# Nanobody recognition of a monocarboxylate permease-like protein

The target is a monocarboxylate permease-like protein from leotiomyceta.

Target sequence: MNSDHPDIDDTSSRLMASQTPTMDLTDHLKMVYAAYRHTSDIDAKGAFFSPSCYQICRPKPSFAAHDRETIVRYLHEYAPTNKEVASESKRKPKKSNFYTIRPLEDTEFEFGNDEQTTPAGFASAEEVKRKARAEGWVGMRVDLWDESLDDASDGKEDLLVKVQYWWRREEGIWIQIFHDIMYMGPRDGTEGINGEILV

Starting nanobody, numbered sequentially along the chain: QVQLQESGGGLVQAGGSLRLSCAASGITISDEVLAWYRQTPGKQRERIAIIFPDGQIYYVDSVKGRFTISRDDAKNTMYLQMNSLIPEDTAVYYCNLAFAISSDIFEFWGRGTQVTVSS

The two are predicted to dock like this:
């Protein structure tokens, strides 16, 4: 007894099924993070955030956010214009930008303190932790740094950023739900120790 | 749009002092990564002072103890106080602002101000 539907061309279904990861979650989140990092269009970057994505920034509490719209607005406000980018790229010292990404250790399941989390709309850091457990958030540690390509600098004063990115599952995909920008400071010798150095 | 404008450069005798200013517009500088660079002809631009959001400050050895980076958040302005100037401090001085948000590091530069130290 044949179905009265001809076999639907499975190309779309197979493409969607082939986009379901067969790799473990860690490898999947590394791939998704890389796609996010290499998306240069700011509005397209926003598609990687949950509509409810939160952000805290421990060194700069004014970067806190409680939704995607606010994070995207920050990116637009701070991105250089095309004119400034062209002019400044001709004058900049040569630098390369690197990152590492790894799973969290158990002791790294924390969200700072109340002063750091209340600007994002939480009553306490413990409230964030309870929400993260209840919703099954998965975190990855990302270190970002630049290096001068010139040998004249020892590079110790170059910028290092330490971030924990958190994903949760929404409608069948892993999507960013919480950004914890923990450190913006000099390179401290911890960069590059915790995994493959990527660009 | 973000703009940085240096001022306060000029000619000064050795042993003298200058204060450079970097006025920012289009961004609030509080808790940003801010730096001063300098460049002499024929050499690469050198970062000489940097202040991080947590208040950590670093100076290169050649200016340590003589130069002081600071900021005035109410005026949205960064400063470089330069004391005990020597002819080797002659350079174009640039202010720099860097910030990281999400996965990106952005930098902005001023146009520079000339400092000339005569013997």
């Amino acid at each position: 007894m044949n179905s009265d539907h001809p076999d639907i061309d499975d190309t779309s279904s197979r493409l969607m099924a082939s986009q379901t990861p067969t790799m473990d979650l860690t490898d999947h989140l590394k791939m998704v993070y890389a796609a996010y990092r290499h998306t240069s269009d700011i509005d397209a970057k926003g598609a990687f955030f949950s509509p409810s994505c939160y952000q805290i920034c421990r060194p700069k509490p004014s970067f806190a956010a409680h939704d995607r719209e606010t994070i995207v607005r920050y990116l637009h406000e701070y991105a250089p214009t095309n004119k400034e980018v062209a002019s400044e790229s001709k004058r900049k010292p040569k630098k390369s930008n690197f990152y590492t990404i790894r799973p969290l250790e158990d002791t790294e399941f924390e969200f700072g303190n109340d002063e750091q989390t209340t600007p994002a709309g939480f009553a306490s850091a413990e409230e964030v932790k309870r929400k993260a457990r209840a919703e099954g958030w998965v975190g990855m540690r990302v270190d970002l740094w630049d290096e001068s390509l010139d040998d004249a600098s020892d590079g110790k004063e170059d910028l290092l950023v330490k971030v924990q990115y958190w994903w949760r599952r929404e409608e069948g995909i892993w999507i960013q739900i919480f950004h914890d920008i923990m450190y913006m400071g000099p390179r401290d010798g911890t960069e590059g120790i915790n995994g493959e150095i990527l660009v | 749009q973000v703009q940085l404008q240096e001022s306060g450069g000029g000619l000064v005798q050795a042993g003298g002092s200058l204060r450079l200013s970097c006025a920012a517009s289009g961004i609030t500088i509080s808790d940003e990564v801010l730096a001063w660079y300098r460049q002499t002809p024929g050499k690469q631009r050198e970062r000489i002072a940097i202040i991080f959001p947590d208040g950590q400050i670093y100076y290169v050895d050649s200016v340590k103890g003589r130069f002081t980076i600071s900021r005035d958040d109410a005026k949205n302005t960064m400063y470089l106080q330069m004391n005990s100037l020597i002819p080797e401090d002659t350079a174009v001085y640039y202010c720099n602002l860097a910030f990281a948000i999400s996965s990106d590091i952005f930098e902005f530069w001023g146009r520079g101000t000339q400092v000339t130290v005569s013997s």

All structures and binding effects here are computed estimates that experiments would have to confirm.

## 1. I50→M

The change I50→M, in the binder's CDR2, gives a predicted loss. Isoleucine rests against target E157, whereas the methionine mutant cannot be placed reliably on the target. A compact, branched side chain may suit this site better than a flexible one. The starting design remains the current lead.

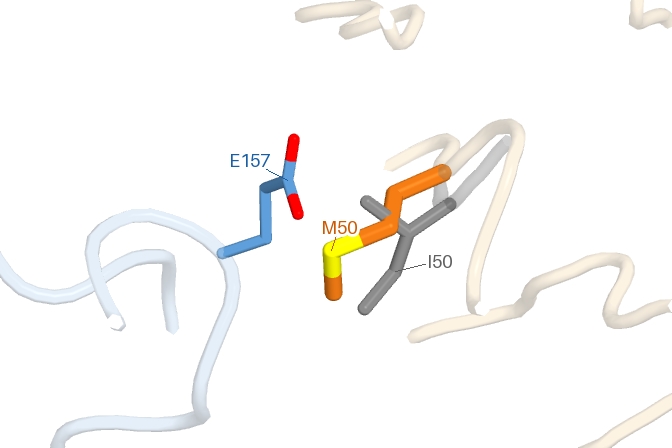
Binder I50→M beside target E157, with the old side chain gray, the new one orange and the target blue. Dashes in these pictures mark polar contacts in a single prediction; the description keeps to bonds found in a majority of the models.

## 2. A100→V

With A100→V in CDR3, predicted affinity is higher, and the mutant becomes the current lead. Alanine touches target V161, while valine reaches M184 as well, probably filling more of a hydrophobic patch. Nearby, binder S103 trades its hydrogen bond to target K45 for bonds to Y33 and Y165.

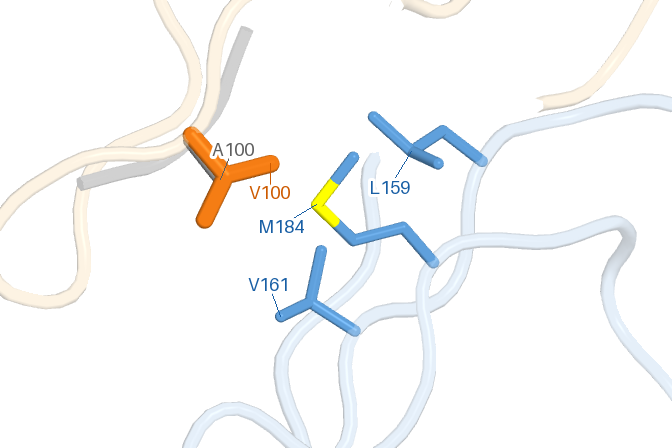
Binder A100→V with target L159, V161 and M184.

## 3. F52→E

F52→E in CDR2 is expected to hurt greatly. The phenylalanine lies against target L159, G185 and P186, and no dependable complex emerges with glutamate. A carboxylate is probably a poor substitute for a ring on this largely nonpolar surface.

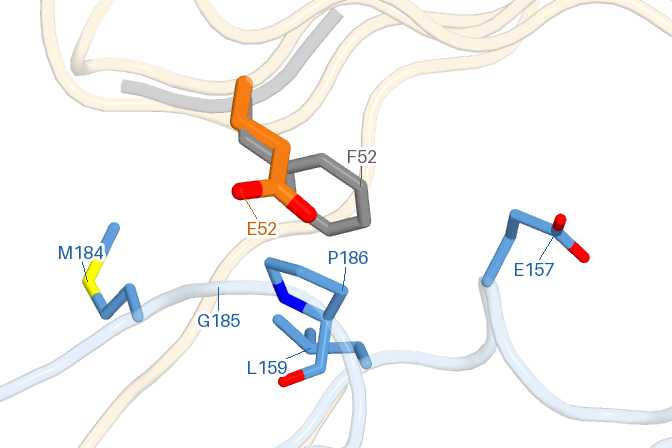
Binder F52→E, laid onto the earlier design's pose, with target L159, G185 and P186.

## 4. F52→M

At the same position, F52→M brings a large predicted loss. Methionine is nonpolar, yet replacing the ring that covers target L159, G185 and P186 again leaves the binding mode uncertain. This suggests that a flat, rigid shape matters as well as hydrophobicity.

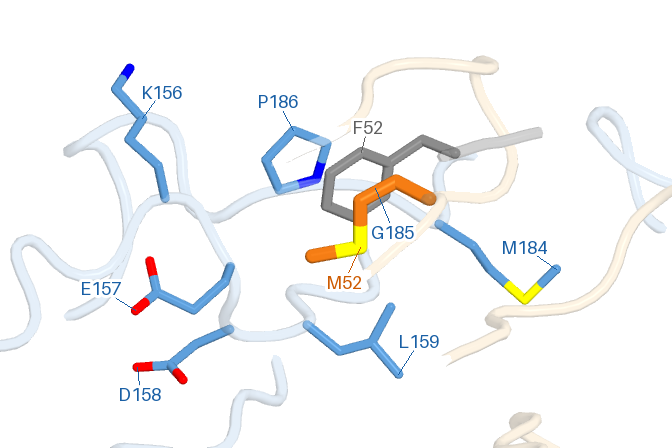
Binder F52→M with target K156 to L159 and M184 to P186.

## 5. P53→V, Y58→D and S103→N

This mutant combines P53→V and Y58→D in CDR2 with S103→N in CDR3, and predicted binding is sharply reduced. In the current lead, P53 touches target M184, Y58 meets target E157 and P186, and S103 hydrogen-bonds to target Y33 and Y165. The mutant has no trustworthy placement. Aspartate might be repelled by E157, but no single change can be blamed.

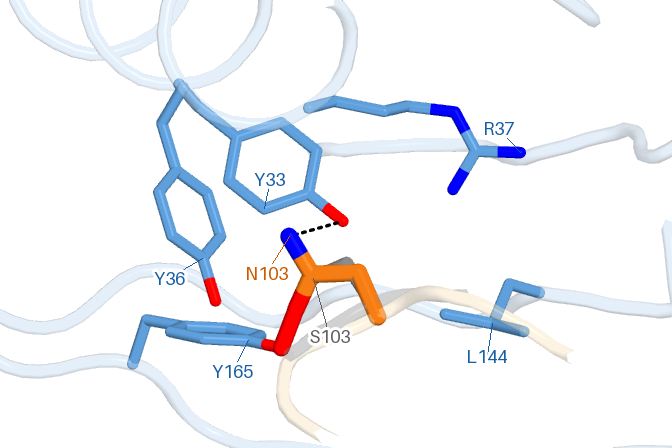
Binder S103→N with target Y33, Y36, R37 and Y165.

## 6. P53→Y

P53→Y in CDR2 is predicted to be harmful. Tyrosine keeps proline's contact with target M184 and adds P59, so the contacts do not explain the loss. Proline's constrained backbone may help shape the loop.

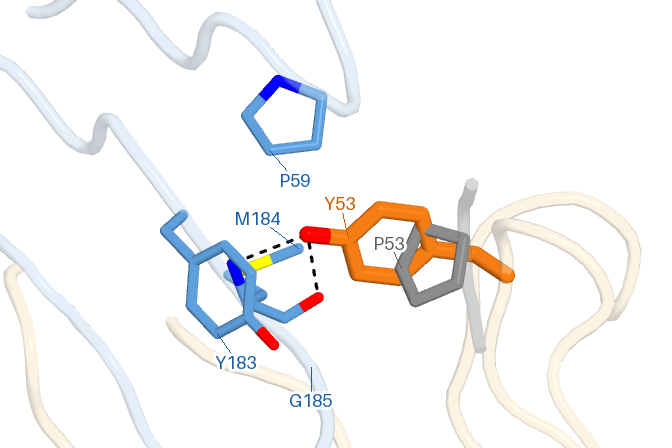
Binder P53→Y with target P59, Y183, M184 and G185.

## 7. V100→S

Predicted affinity is lower with V100→S in CDR3. Serine still touches target V161 but no longer reaches M184, and binder P53 loses that neighbour too. A small polar side chain seems ill suited to the hydrophobic patch.

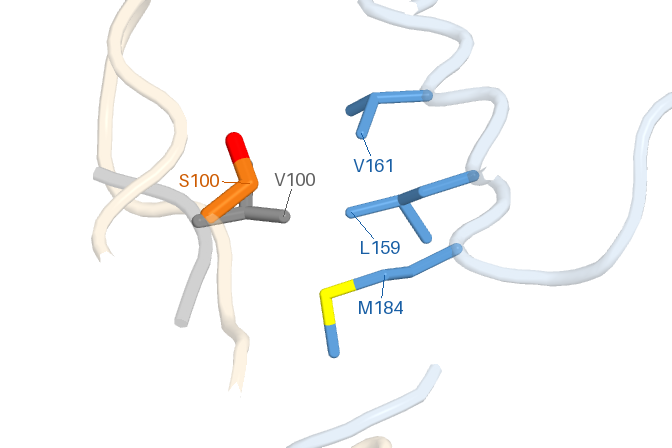
Binder V100→S with target L159, V161 and M184.

## 8. F52→Y

Adding a hydroxyl in CDR2 through F52→Y gives a predicted loss. The ring stays against target L159, G185 and P186 and gains hydrogen bonds to the backbone of K156, E157 and D158. However, binder S102 loses its bond to target Y36, and binder S103 its side-chain bonds to target Y33 and Y165. New hydrogen bonds need not improve the whole interface.

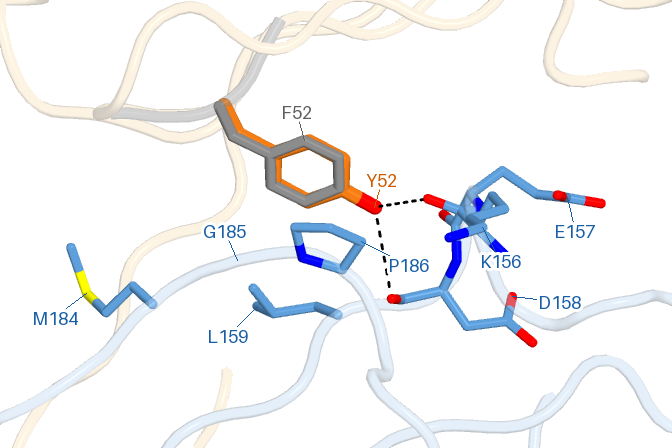
Binder F52→Y with target K156 to L159 and M184 to P186.

## 9. V100→I

V100→I in CDR3 is expected to hurt. Isoleucine retains target V161 and M184 and adds L159, but binder P53 loses contact with M184. Together with the alanine and serine results, this suggests a site that fits valine's size.

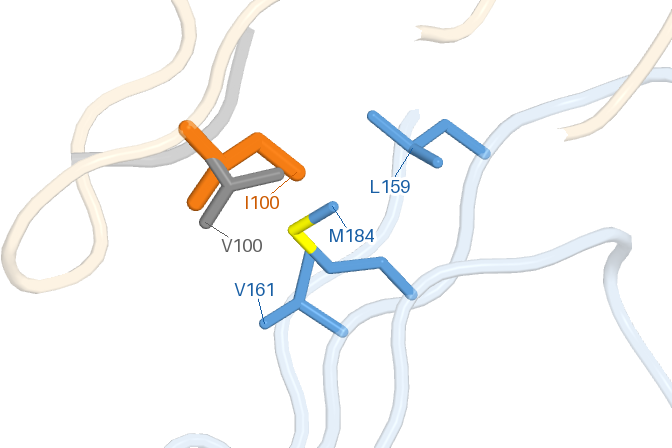
Binder V100→I with target L159, V161 and M184.

## 10. S102→G

S102→G in CDR3 yields a predicted gain and is carried forward. The residue's backbone hydrogen bond moves from target Y36 to Y165. Binder S103 settles against target Y36 and R37 while giving up side-chain bonds to Y33 and Y165. Glycine's small size and backbone freedom may let the loop seat more comfortably.

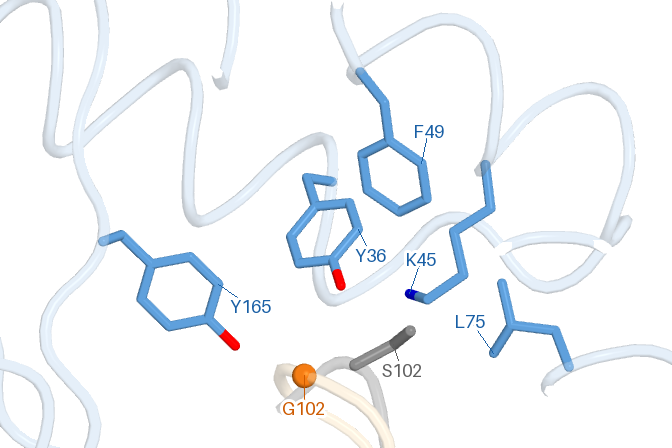
Binder S102→G with target Y36, K45, L75 and Y165.

## 11. I50→F, Q56→G and G102→Y

With I50→F and Q56→G in CDR2 and G102→Y in CDR3, predicted affinity is far lower. In the current lead these positions meet target E157, P186 and Y165, respectively, but the mutant's contacts cannot be assigned reliably. Tyrosine may crowd the space glycine occupies, although the changes are not tested separately.

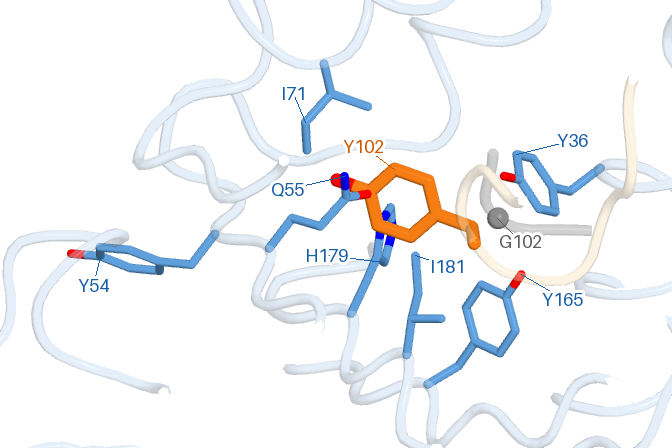
Binder G102→Y, laid onto the earlier design's pose, with target Y36, Q55, Y165 and H179.

## 12. F52→Y

F52→Y, now in a binder carrying G102, is predicted to be very harmful. Tyrosine keeps target L159, G185 and P186 and hydrogen-bonds to the backbone of K156 and D158. Both it and binder Y58 lose their packing against target E157, which may contribute, though the size of the loss is unexplained.

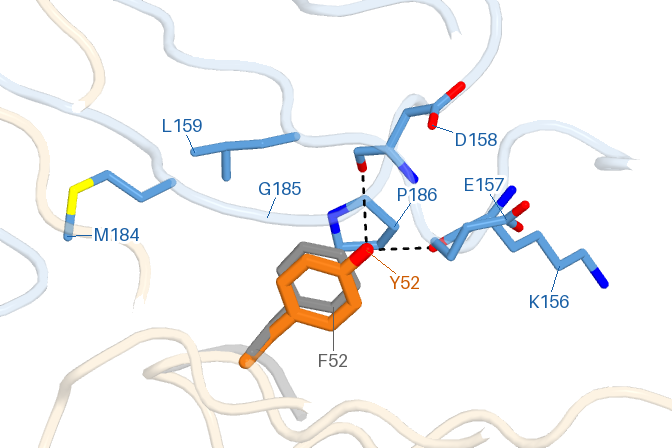
Binder F52→Y with target K156, E157, D158, L159 and P186.

## 13. F52→Y, Y58→F and A98→V

When F52→Y and Y58→F in CDR2 join A98→V in CDR3, predicted binding is improved, and this mutant becomes the current lead. Y52 keeps the ring's contacts with target L159, G185 and P186 and hydrogen-bonds to the backbone of E157, D158 and L159. F58 touches target E157 and P186 as tyrosine does, and V98, like alanine, only grazes target L159.

Since F52→Y alone is unfavorable, one or both companion changes seem to compensate for it or alter its fit. Their nearly unchanged contacts do not reveal how.

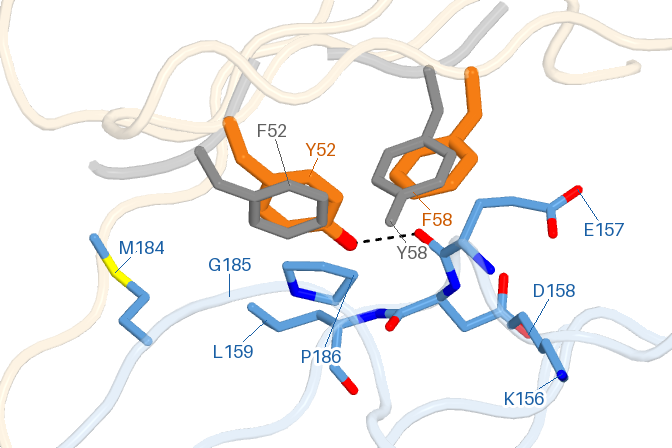
Binder F52→Y and Y58→F with target K156 to L159 and M184 to P186.

## 14. D31→G

D31→G in CDR1 is expected to help and is kept. Both residues make only glancing contact with target P59, K60 and M184, so the effect is probably indirect. Binder T28 gains hydrogen bonds to target K60, and binder V2 meets target Y78, although binder Q1 and S103 lose hydrogen bonds. Glycine may allow CDR1 to approach differently.

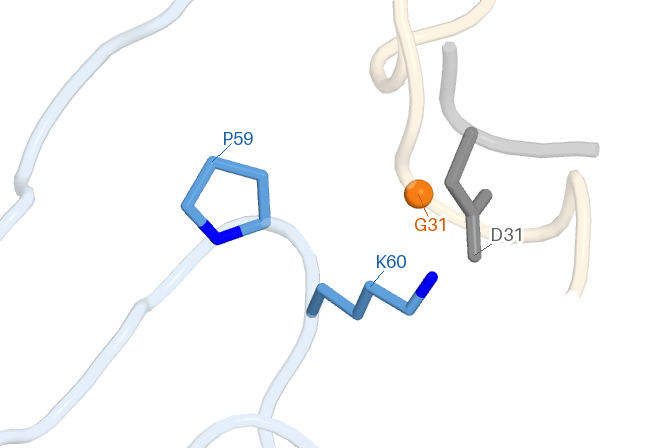
Binder D31→G with target P59 and K60.

## 15. P53→R

P53→R in CDR2 produces a large predicted loss. Proline nestles against target P59 and M184, while the arginine mutant finds no convincing bound arrangement. As with tyrosine, losing proline's constraint may be costly, and a long, charged side chain probably suits these nonpolar neighbours even less.

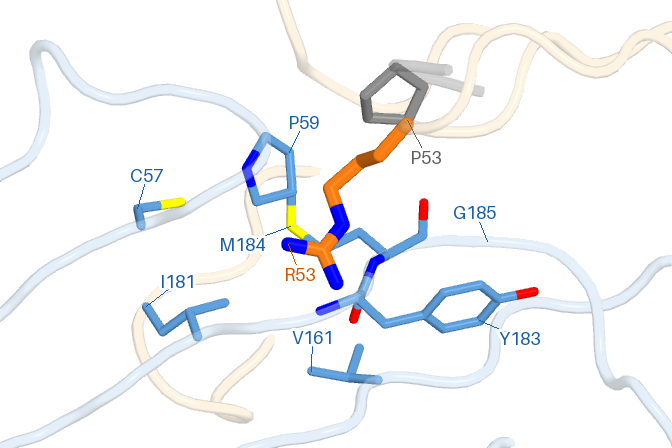
Binder P53→R, laid onto the earlier design's pose, with target P59, V161, I181 and M184.

## 16. F106→N

After F106→N in CDR3, predicted binding is essentially unchanged, and the current lead keeps phenylalanine. The ring spans target Y78, A79 and P80, whereas asparagine touches only P80. Target K45 exchanges a salt bridge with binder D104 for a hydrogen bond to the backbone of binder G102. Either the ring contributes little or the loop's rearrangement compensates.

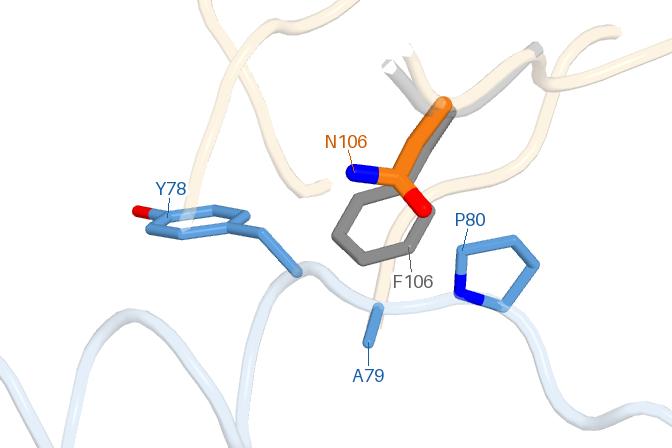
Binder F106→N with target Y78, A79 and P80.

## 17. E32→T, F58→W and F99→I

Together, E32→T in CDR1, F58→W in CDR2 and F99→I in CDR3 give a predicted gain, and all are carried forward. T32 stays against target K60 without glutamate's salt bridge. The larger W58 ring keeps target E157 and exchanges P186 for K156, while I99 preserves the hydrophobic contacts with target F63 and Y78.

Elsewhere, binder V33 reaches target M184 and binder R47 engages target E157, while binder Y52 loses backbone bonds to target E157 and L159. The packing may be better overall, but no individual change can be credited.

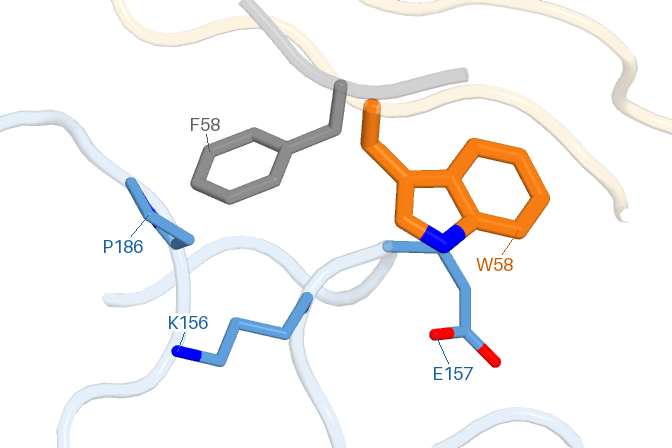
Binder F58→W with target K156, E157 and P186.

## 18. Y52→T

With Y52→T in CDR2, predicted affinity is much lower. Tyrosine covers target G185 and P186 and hydrogen-bonds to the K156 backbone, while threonine retains only P186. Binder P53 and Q56 also lose target M184 and P186, respectively. A short side chain apparently cannot replace the ring.

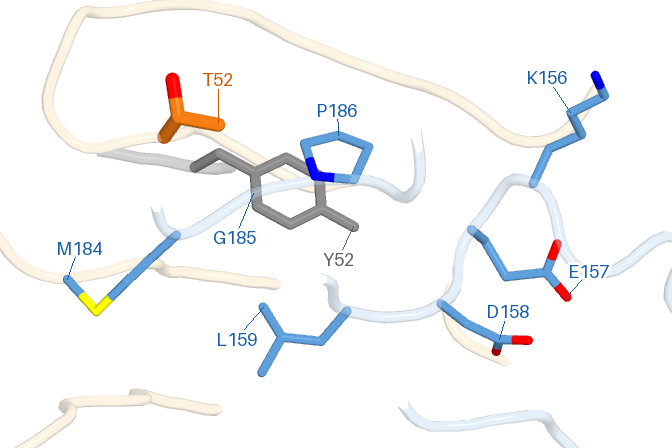
Binder Y52→T with target K156, M184, G185 and P186.

## What the target asks of a binder

The best design is mutant 17, whose interface is modelled with confidence and whose predicted binding is greatly improved over the start. It carries D31→G, E32→T, F52→Y, Y58→W, A98→V, F99→I, A100→V and S102→G.

Final sequence: QVQLQESGGGLVQAGGSLRLSCAASGITISGTVLAWYRQTPGKQRERIAIIYPDGQIWYVDSVKGRFTISRDDAKNTMYLQMNSLIPEDTAVYYCNLVIVIGSDIFEFWGRGTQVTVSS

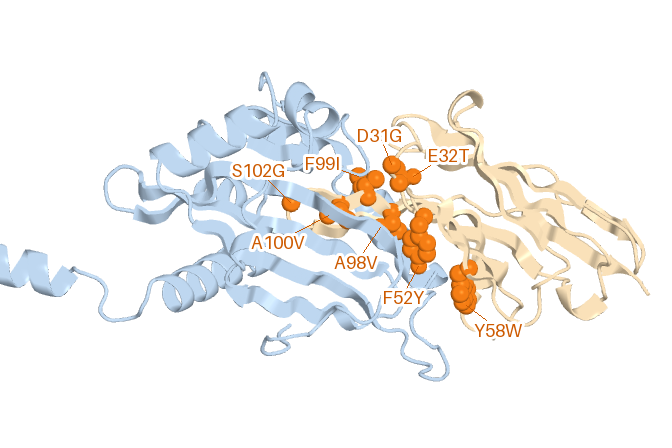
The final complex, with the target pale blue, the binder pale orange and side chains that differ from the start as orange spheres.

In CDR3, the predictions favor hydrophobic packing followed by a compact polar stretch. Binder I99 and I101 cover the target surface formed by F63, Y74, L75 and Y78. At binder position 100, valine suits target V161, I181 and M184 better than alanine, serine or isoleucine. Glycine is preferred at 102, where the backbone bonds to target Y165. Binder S103 meets target Y33, Y36 and Y165, and binder D104 pairs with target K45. The ring at binder 106 appears dispensable.

In CDR2, they favor an aromatic ring at 52 against target G185 and P186, and proline at 53 against target P59 and M184. Phenylalanine beats tyrosine at 52 in direct comparisons, and tyrosine advances only with companion changes. Every lead has isoleucine at 50 and an aromatic residue at 58, beside target E157. In CDR1, glycine is favored at 31, with its neighbours engaging target K60.

The predictions argue against methionine at binder 50, against glutamate, methionine or threonine at 52, and against tyrosine or arginine at 53. They also caution against adding bulk merely to gain contacts, since larger side chains at 53 and 100 can touch more of the target yet lower predicted affinity.